Target: FCD domain-containing protein, from Roseibium

Target sequence: MSIQLQDLIEVMEILAALEGLAASILARLENKADVLAELECASTAALLAREQTDLNGWIDQDDCFHRIIAKHSNARLEREIGLNLDQIHRAIRVLTRMNGAPVEADADHRALIDAISCGNENAASEIAQAHRLNALQALKSVFERSGVSQL

Starting binder, a minibinder: MSAAEARAALERKMADVLEKLIEKIEKSGYDQDLLNRLAELLDGFIRIVPDEEVRRRGAEALRRYLETGDAEEFLRRTREALALYARRAAQ

Predicted complex (target, then binder):
Amino acid sequence: MSIQLQDLIEVMEILAALEGLAASILARLENKADVLAELECASTAALLAREQTDLNGWIDQDDCFHRIIAKHSNARLEREIGLNLDQIHRAIRVLTRMNGAPVEADADHRALIDAISCGNENAASEIAQAHRLNALQALKSVFERSGVSQL
Amino acid sequence: MSAAEARAALERKMADVLEKLIEKIEKSGYDQDLLNRLAELLDGFIRIVPDEEVRRRGAEALRRYLETGDAEEFLRRTREALALYARRAAQ
Repeated sequence: MSIQLQDLIEVMEILAALEGLAASILARLENKADVLAELECASTAALLAREQTDLNGWIDQDDCFHRIIAKHSNARLEREIGLNLDQIHRAIRVLTRMNGAPVEADADHRALIDAISCGNENAASEIAQAHRLNALQALKSVFERSGVSQL
Repeated sequence: MSAAEARAALERKMADVLEKLIEKIEKSGYDQDLLNRLAELLDGFIRIVPDEEVRRRGAEALRRYLETGDAEEFLRRTREALALYARRAAQ
């Protein structure tokens, strides 16, 4: 499914809001052991992929990280986040291959895990939203440089 | 593959990459970029490793390096943590 730049902007802004809410729900959880273990593994696997210059592997683990957040939040959020991720998945892969994996993304994952772990709902929401919106700005620039009207 | 098997495979891959990165650092004359990458990867490794003593030793290697800047000690302590990991993972 191809998308235009405006579609990417709209979907990523929706994802920022939804993922912010999902992150705050995770920070609120009484028992975080399983979700934290899953997030730590995805985060570390992304670090490994970057070290091995495995850009596709990094993209896969970044996607996995976001889907773990959705999965452990609630069923309605998991469905809505999943639908939005599915709409832009191909475009994100193409644009990230052009741009490279953002260096700050791994640190954002770390900061988000830490906020969730310590139960800071506002920090978790803000970090998740900022992460998605910063990614949007980078990919928007790449999209504009690509010279195509849709991906 | 089960979740436990996937985690163990990730641990082994991380350990292998850490060992190779240590060798690259020594061959490069302690290149700062490689040292920074080692620190980041070791941090990720110890967050997923279940063995508490391996985690403690890895964390100590990181703490000492951040405080002192002693790269030779950092490599030595990291090797010691990886050796312990290998012994305990073998059962």

Everything here is computed: a model predicts each structure, and its view of the interface, not a laboratory assay, decides whether a design counts as better or worse.

## Design 1: L10M

L10 sits in the binder's helix 1, and this mutation swaps it for another hydrophobic residue, M. Predicted affinity falls far below that of the parent, which here is the starting design. L10 packs on the target's C41, T44 and A45. M10 keeps C41 and A45 but loses T44, while the binder's L21 picks up packing on the target's E51. A likely reason is that the longer, more flexible M fills this small pocket less well than the compact, branched L. The starting design remains the parent.

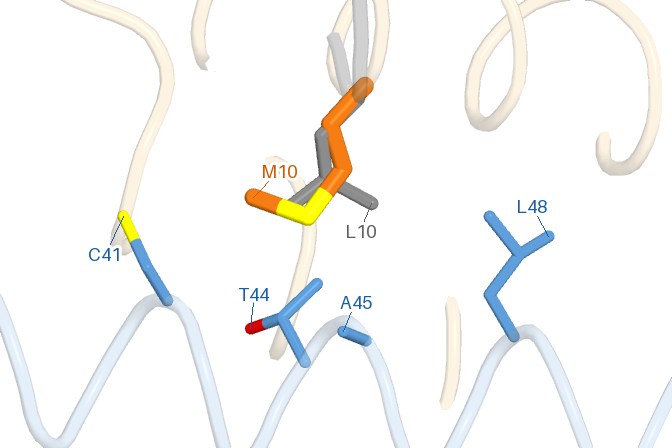
Close-up of L10M, with the old side chain in gray, the new one in orange and the target's C41, T44, A45 and L48 in blue. Only one of the repeated predictions is pictured each time, with dashes for its possible hydrogen bonds; a bond that most other predictions lack is treated as absent in the text.

## Design 2: G44N

G44 lies in helix 2 of the binder, and the mutation to N gives it a polar side chain. The design underperforms the parent in silico. The parent's G44 makes a backbone H-bond to the target's T44. That bond disappears in the variant, although N44 packs on the target's T44 and L47 and forms an H-bond to its R110. More contacts do not mean a better score here, perhaps because any side chain crowds a spot where the parent has none. The parent is unchanged.

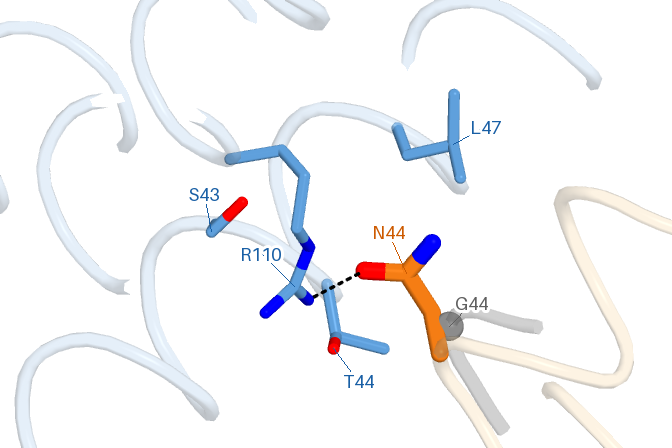
Close-up of G44N beside the target's S43, T44, L47 and R110.

## Design 3: L21Y, I48A

Two mutations come together: L21Y near the end of helix 1, and I48A in helix 2. The pair is predicted to bind much more weakly than the parent. Before the change, L21 only grazes the target's E51, whereas I48 packs on the target's E40, C41 and T44. Afterwards the model cannot place either new residue with confidence, so there are no new contacts to read. Trimming I48 to A removes hydrophobic bulk, which may contribute, but the two mutations cannot be separated. The starting design is kept.

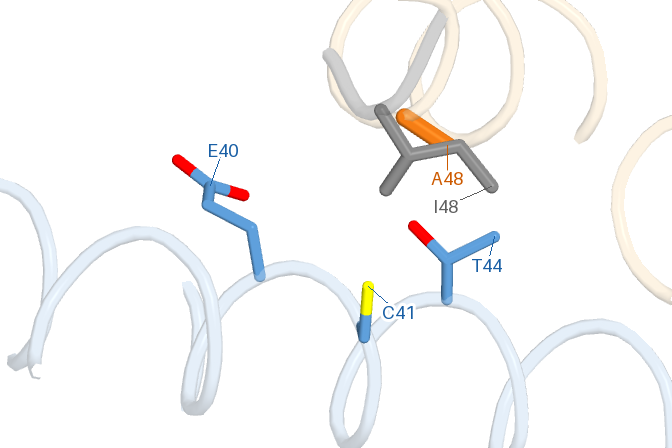
Close-up of I48A, laid onto the earlier design's pose, near the target's E40, C41 and T44.

## Design 4: E40R

This mutation reverses a charge in the middle of helix 2, and predicted affinity stays about level with the parent. The binder's E40 packs on the target's L47 and sits near D106, which carries the same negative charge. R40 removes that clash of like charges but only brushes L47. Elsewhere, V17 no longer packs on the target's Q52, and the binder's R47 loses its salt bridge with the target's D114. Gains and losses may roughly cancel. With no clear advantage, the mutation is not carried forward.

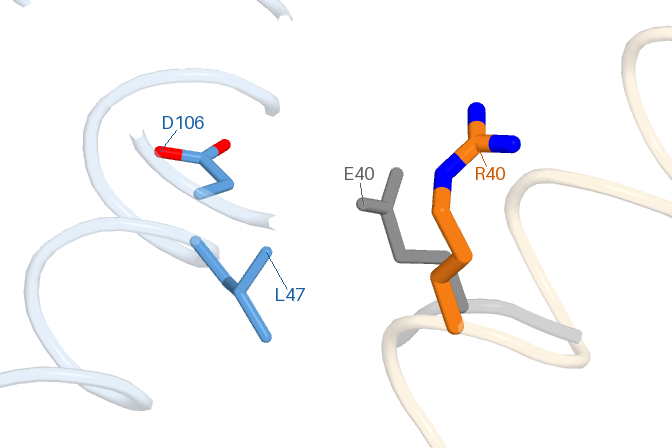
Close-up of E40R with the target's L47 and D106.

## Design 5: L21R

Position 21 comes up again, this time alone, with a positive charge in place of a hydrophobic side chain. The design outperforms the parent in silico. L21 has only a glancing contact with the target's E51; R21 forms a salt bridge with it. V17, one turn earlier in helix 1, now packs on E51 too, though it gives up the target's Q52, and the binder's E40 loses its packing on L47. The simplest inference is that a positive side chain suits the negative E51 better than L does. L21R is carried forward, and this design becomes the parent.

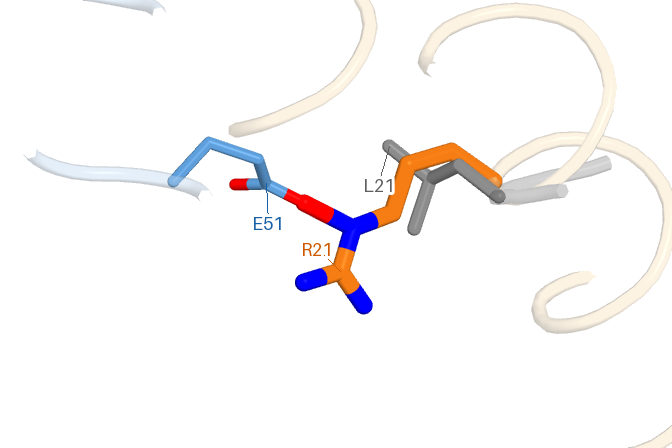
Close-up of L21R and the target's E51.

## Design 6: I48H

In helix 2, I48 is replaced by H, a polar aromatic residue. Predicted affinity drops sharply against the parent. I48 packs on the target's E40, C41 and T44, and the model finds no reliable placement for H48. A plausible reading is that this site wants a compact hydrophobic side chain, and that the polar ring of H is a poor substitute. The parent still carries I48.

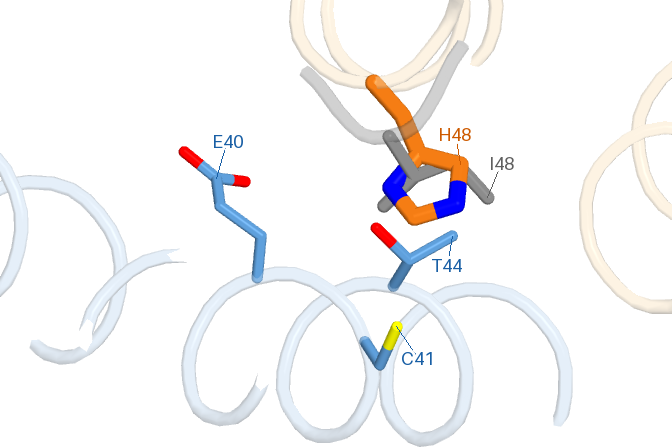
Close-up of I48H near the target's E40, C41 and T44.

## Design 7: K13R, M14A

These mutations change neighbors in helix 1: K13R keeps the positive charge, and M14A shortens a hydrophobic side chain. Together they are predicted to bind more tightly than the parent. K13 packs on the target's L48; R13 does the same and adds an H-bond to the target's Q52. M14 packs on T44 and L48, of which A14 keeps only L48. V17 regains packing on Q52, while L10 loses T44 and L48. The added H-bond may help, but this design does not show how much each mutation matters. Both are carried into the new parent.

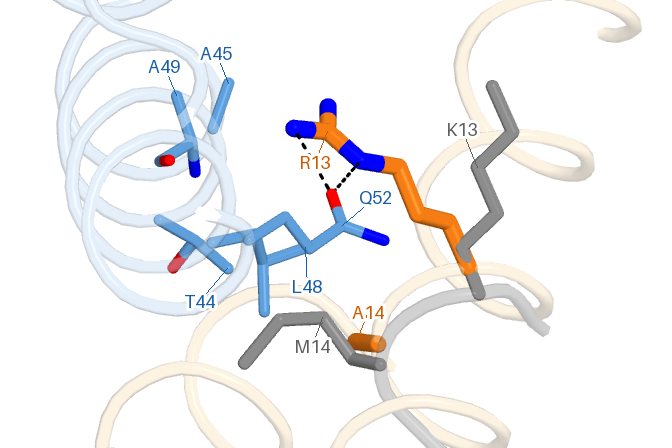
Close-up of K13R and M14A with the target's T44, A45, L48, A49 and Q52.

## Design 8: E40N, I48V

Helix 2 receives both mutations, one removing a charge and the other trimming a branched hydrophobic residue. The double mutant is predicted to bind more weakly than the parent. V48 retains all of I48's packing, on the target's E40, C41 and T44. At position 40, the parent's backbone H-bond to the target's R110 is gone, and N40 merely skims L47 and R110. The contacts point toward E40N as the more disruptive change, without proving it. Neither mutation is kept.

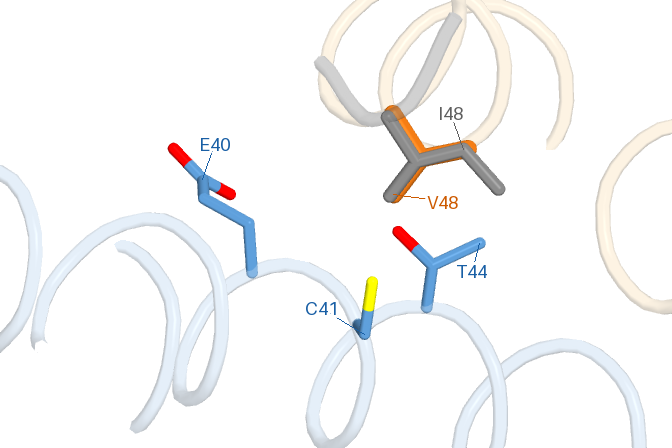
Close-up of I48V with the target's E40, C41 and T44.

## Design 9: P50T, F74L

Both mutations lie away from the interface, P50T in a loop and F74L in helix 4. The design outperforms the parent in silico. None of the four side chains, old or new, has a steady contact with the target. The one listed change at the interface is a loss, the backbone H-bond from the binder's E40 to the target's R110. The contacts therefore do not explain the gain, nor do they show which mutation matters. Both pass into the new parent.

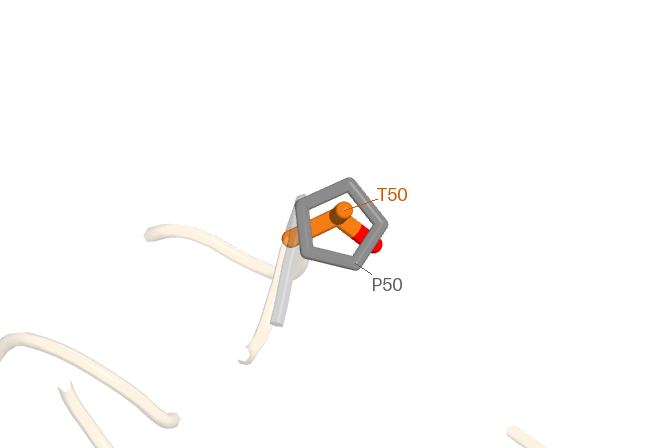
Close-up of P50T, with no target residue close enough to be drawn.

## Design 10: R21H, G44H

One H replaces R21 in helix 1 and another replaces G44 in helix 2. Predicted affinity falls far below the parent's. R21's salt bridge with the target's E51 gives way to an H-bond. H44 packs on the target's S43, T44 and L47 and has an H-bond to T44, yet the binder's E40 loses its packing and salt bridge with R110. As with N at position 44, extra contacts bring no gain, which fits the idea that a side chain is unwelcome there. The share due to R21H stays unknown, and the parent stands.

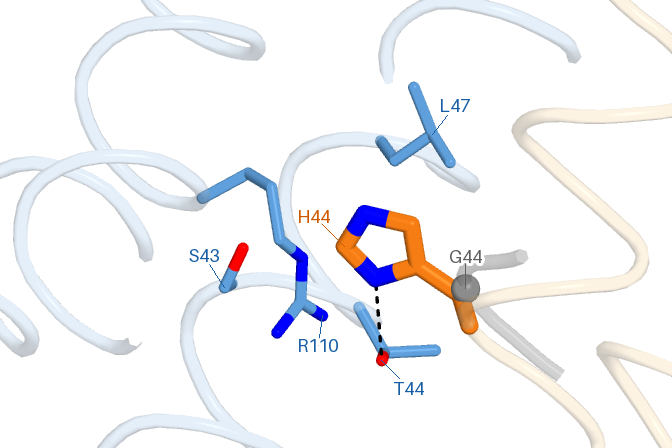
Close-up of G44H with the target's S43, T44, L47 and R110.

## Design 11: E40Q

Q is nearly the same size as E but has no charge, so this mutation tests the charge at position 40 almost by itself. The design underperforms the parent in silico. In the current parent, the binder's E40 packs on the target's L47 and R110 and forms a salt bridge with R110, despite sitting near the like-charged D106. Q40 keeps only the packing on L47. Losing the charge pair with R110 is the likeliest cause. E40 is retained.

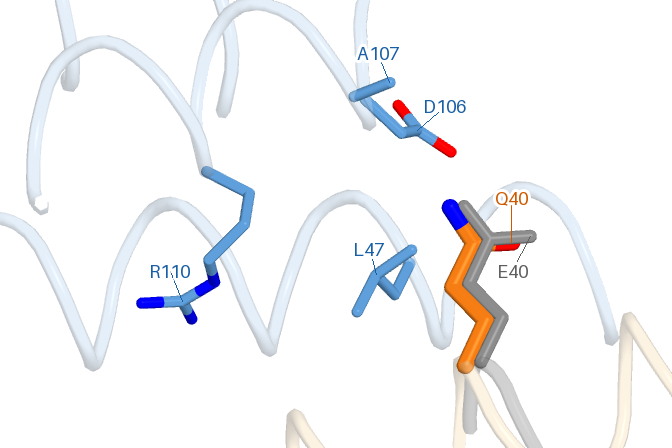
Close-up of E40Q with the target's L47, D106, A107 and R110.

## Design 12: R21L, E40H

R21L restores the starting residue in helix 1, while E40H replaces the acid in helix 2. The pair is predicted to bind more weakly than the parent. L21 packs on the target's E51 but cannot form R21's salt bridge. H40 loses the salt bridge with R110 and barely reaches L47; L41 gains packing on L48. Two charge pairs vanish at once, a reasonable explanation for the drop, though their shares cannot be divided. The parent does not change.

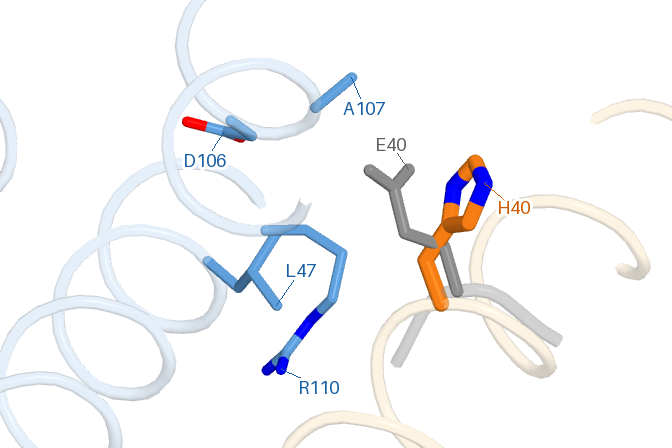
Close-up of E40H with the target's L47, D106, A107 and R110.

## Design 13: E40K, L41N

Adjacent residues in helix 2 change here: E40K reverses a charge, and L41N turns a hydrophobic residue polar. Predicted affinity falls steeply relative to the parent. The parent's E40 bridges to the target's R110, and its L41 packs on L47 and E51. Neither K40 nor N41 can be placed confidently. A positive K would face the positive R110, and N is a weak replacement for L against L47, so either could be at fault. Both are dropped.

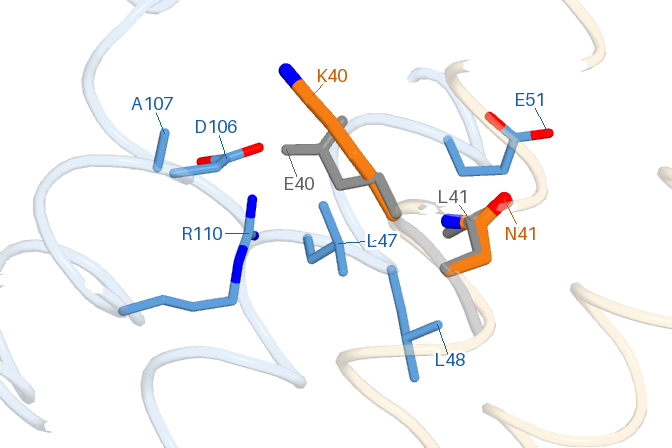
Close-up of E40K and L41N, laid onto the earlier design's pose, with the target's L47, L48, E51, D106, A107 and R110.

## Design 14: R13G

In helix 1, R13 loses its whole side chain. The design is predicted to bind far more weakly than the parent. R13 packs on the target's L48 and has an H-bond to Q52; G13 hardly meets L48. Farther off, the binder's E40 also loses its packing and salt bridge with R110. Missing side-chain contacts are a likely cause, and G can also loosen a helix. R13 stays in the parent.

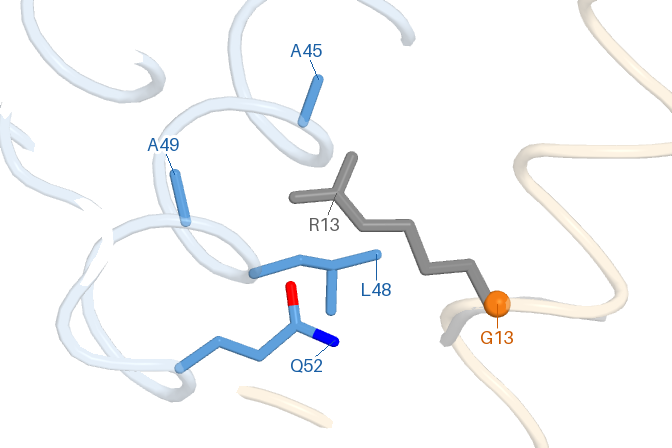
Close-up of R13G with the target's A45, L48, A49 and Q52.

## Design 15: R37L, R47K

Two arginines of helix 2 are replaced, one by a hydrophobic residue and the other by a shorter positive one. Predicted affinity falls heavily against the parent. R37's side chain H-bonds to the backbone of the target's L47 and forms a salt bridge with E51, while L37 just grazes E51. K47 still packs on the target's E40 and R110, but R47's salt bridges with E40 and D114 are lost. The missing charge pairs plausibly explain the result, in unknown proportions. Both arginines remain.

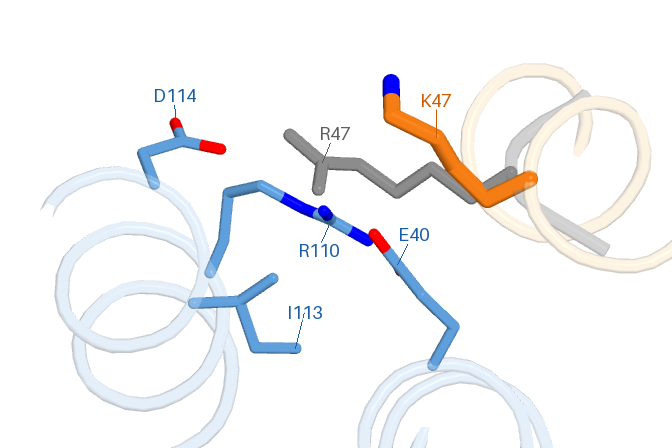
Close-up of R47K with the target's E40, R110, I113 and D114.

## Design 16: R21E, L41V

R21E reverses the charge in helix 1, and L41V shortens a hydrophobic side chain in helix 2. Together they are predicted to bind much more weakly than the parent. The whole pose shifts, leaving E21 and V41 without steady contacts, where R21 bridges to the target's E51 and L41 packs on L47 and E51. Repulsion between E21 and E51 is a natural suspect, but L41V is not tested alone. The parent is kept.

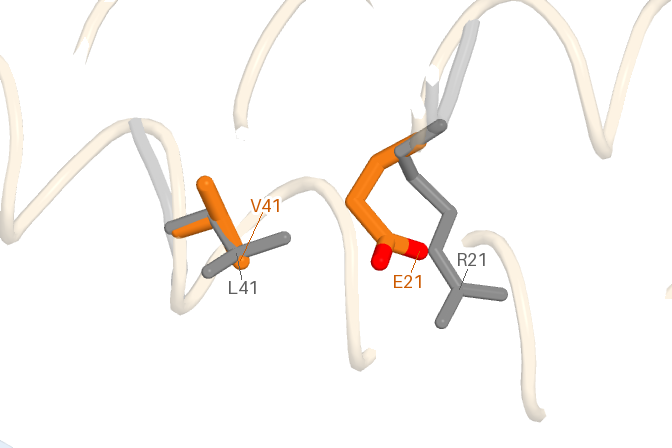
Close-up of L41V and R21E, with the old binder laid onto the new pose and no target residue close enough to be drawn.

## Design 17: R13Q, A14V

These neighbors in helix 1 change together, R13Q removing a charge and A14V adding bulk. The design underperforms the parent in silico. Q13 loses the H-bond to the target's Q52 and touches L48 only lightly, while V14 still packs on L48 as A14 does. R21 gains a side-chain H-bond to the backbone of E51, which does not rescue the score. The weaker contacts at position 13 are the likelier reason, though V14 could also be crowded. Neither mutation is adopted.

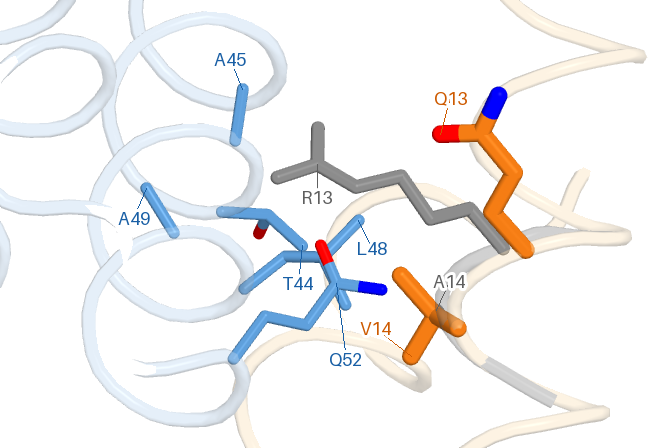
Close-up of R13Q and A14V with the target's T44, A45, L48, A49 and Q52.

## The final design

The best design is the parent left standing, with L21R, K13R, M14A, P50T and F74L. It is predicted to bind far more tightly than the starting design.

Final binder sequence: MSAAEARAALERRAADVLEKRIEKIEKSGYDQDLLNRLAELLDGFIRIVTDEEVRRRGAEALRRYLETGDAEELLRRTREALALYARRAAQ

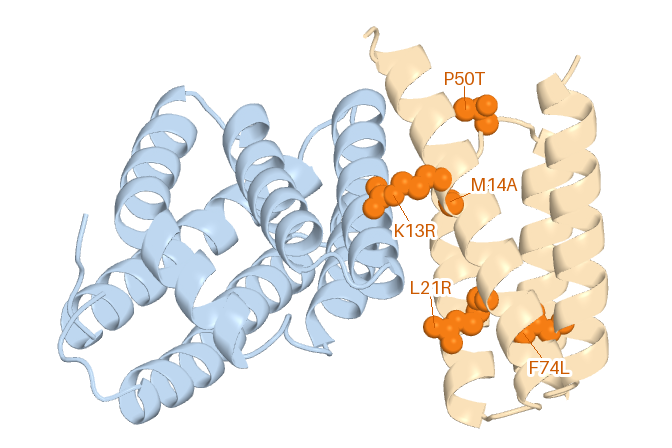
The whole final complex, with the target in pale blue, the binder in pale orange and the side chains that differ from the start as orange spheres.

## What this target wants from a binder

The predictions favor two binder helices that combine a compact hydrophobic core with well-placed charges. L10 and I48 meet the target's C41 and its neighbors: M10 and H48 each score far worse alone, while V48 is tested only beside E40N. L41 covers L47 and E51, and its replacements fail only in pairs.

Position 21 favors a positive side chain facing the target's E51, with R the best seen. Position 13 favors R, which reaches L48 and Q52. A small A works at 14, though it is never tested alone. R37 and R47 pair with the target's acids and are best kept, but their separate worth is unknown. E40 pairs with R110 in the final design, and losing its charge alone costs predicted affinity; R was neutral there only in the starting design, before that pairing appeared.

Avoid a side chain at G44, even one that adds contacts, and avoid negative charge facing E51. Finally, P50T and F74L suggest that residues away from the interface can matter, for reasons the contacts do not reveal.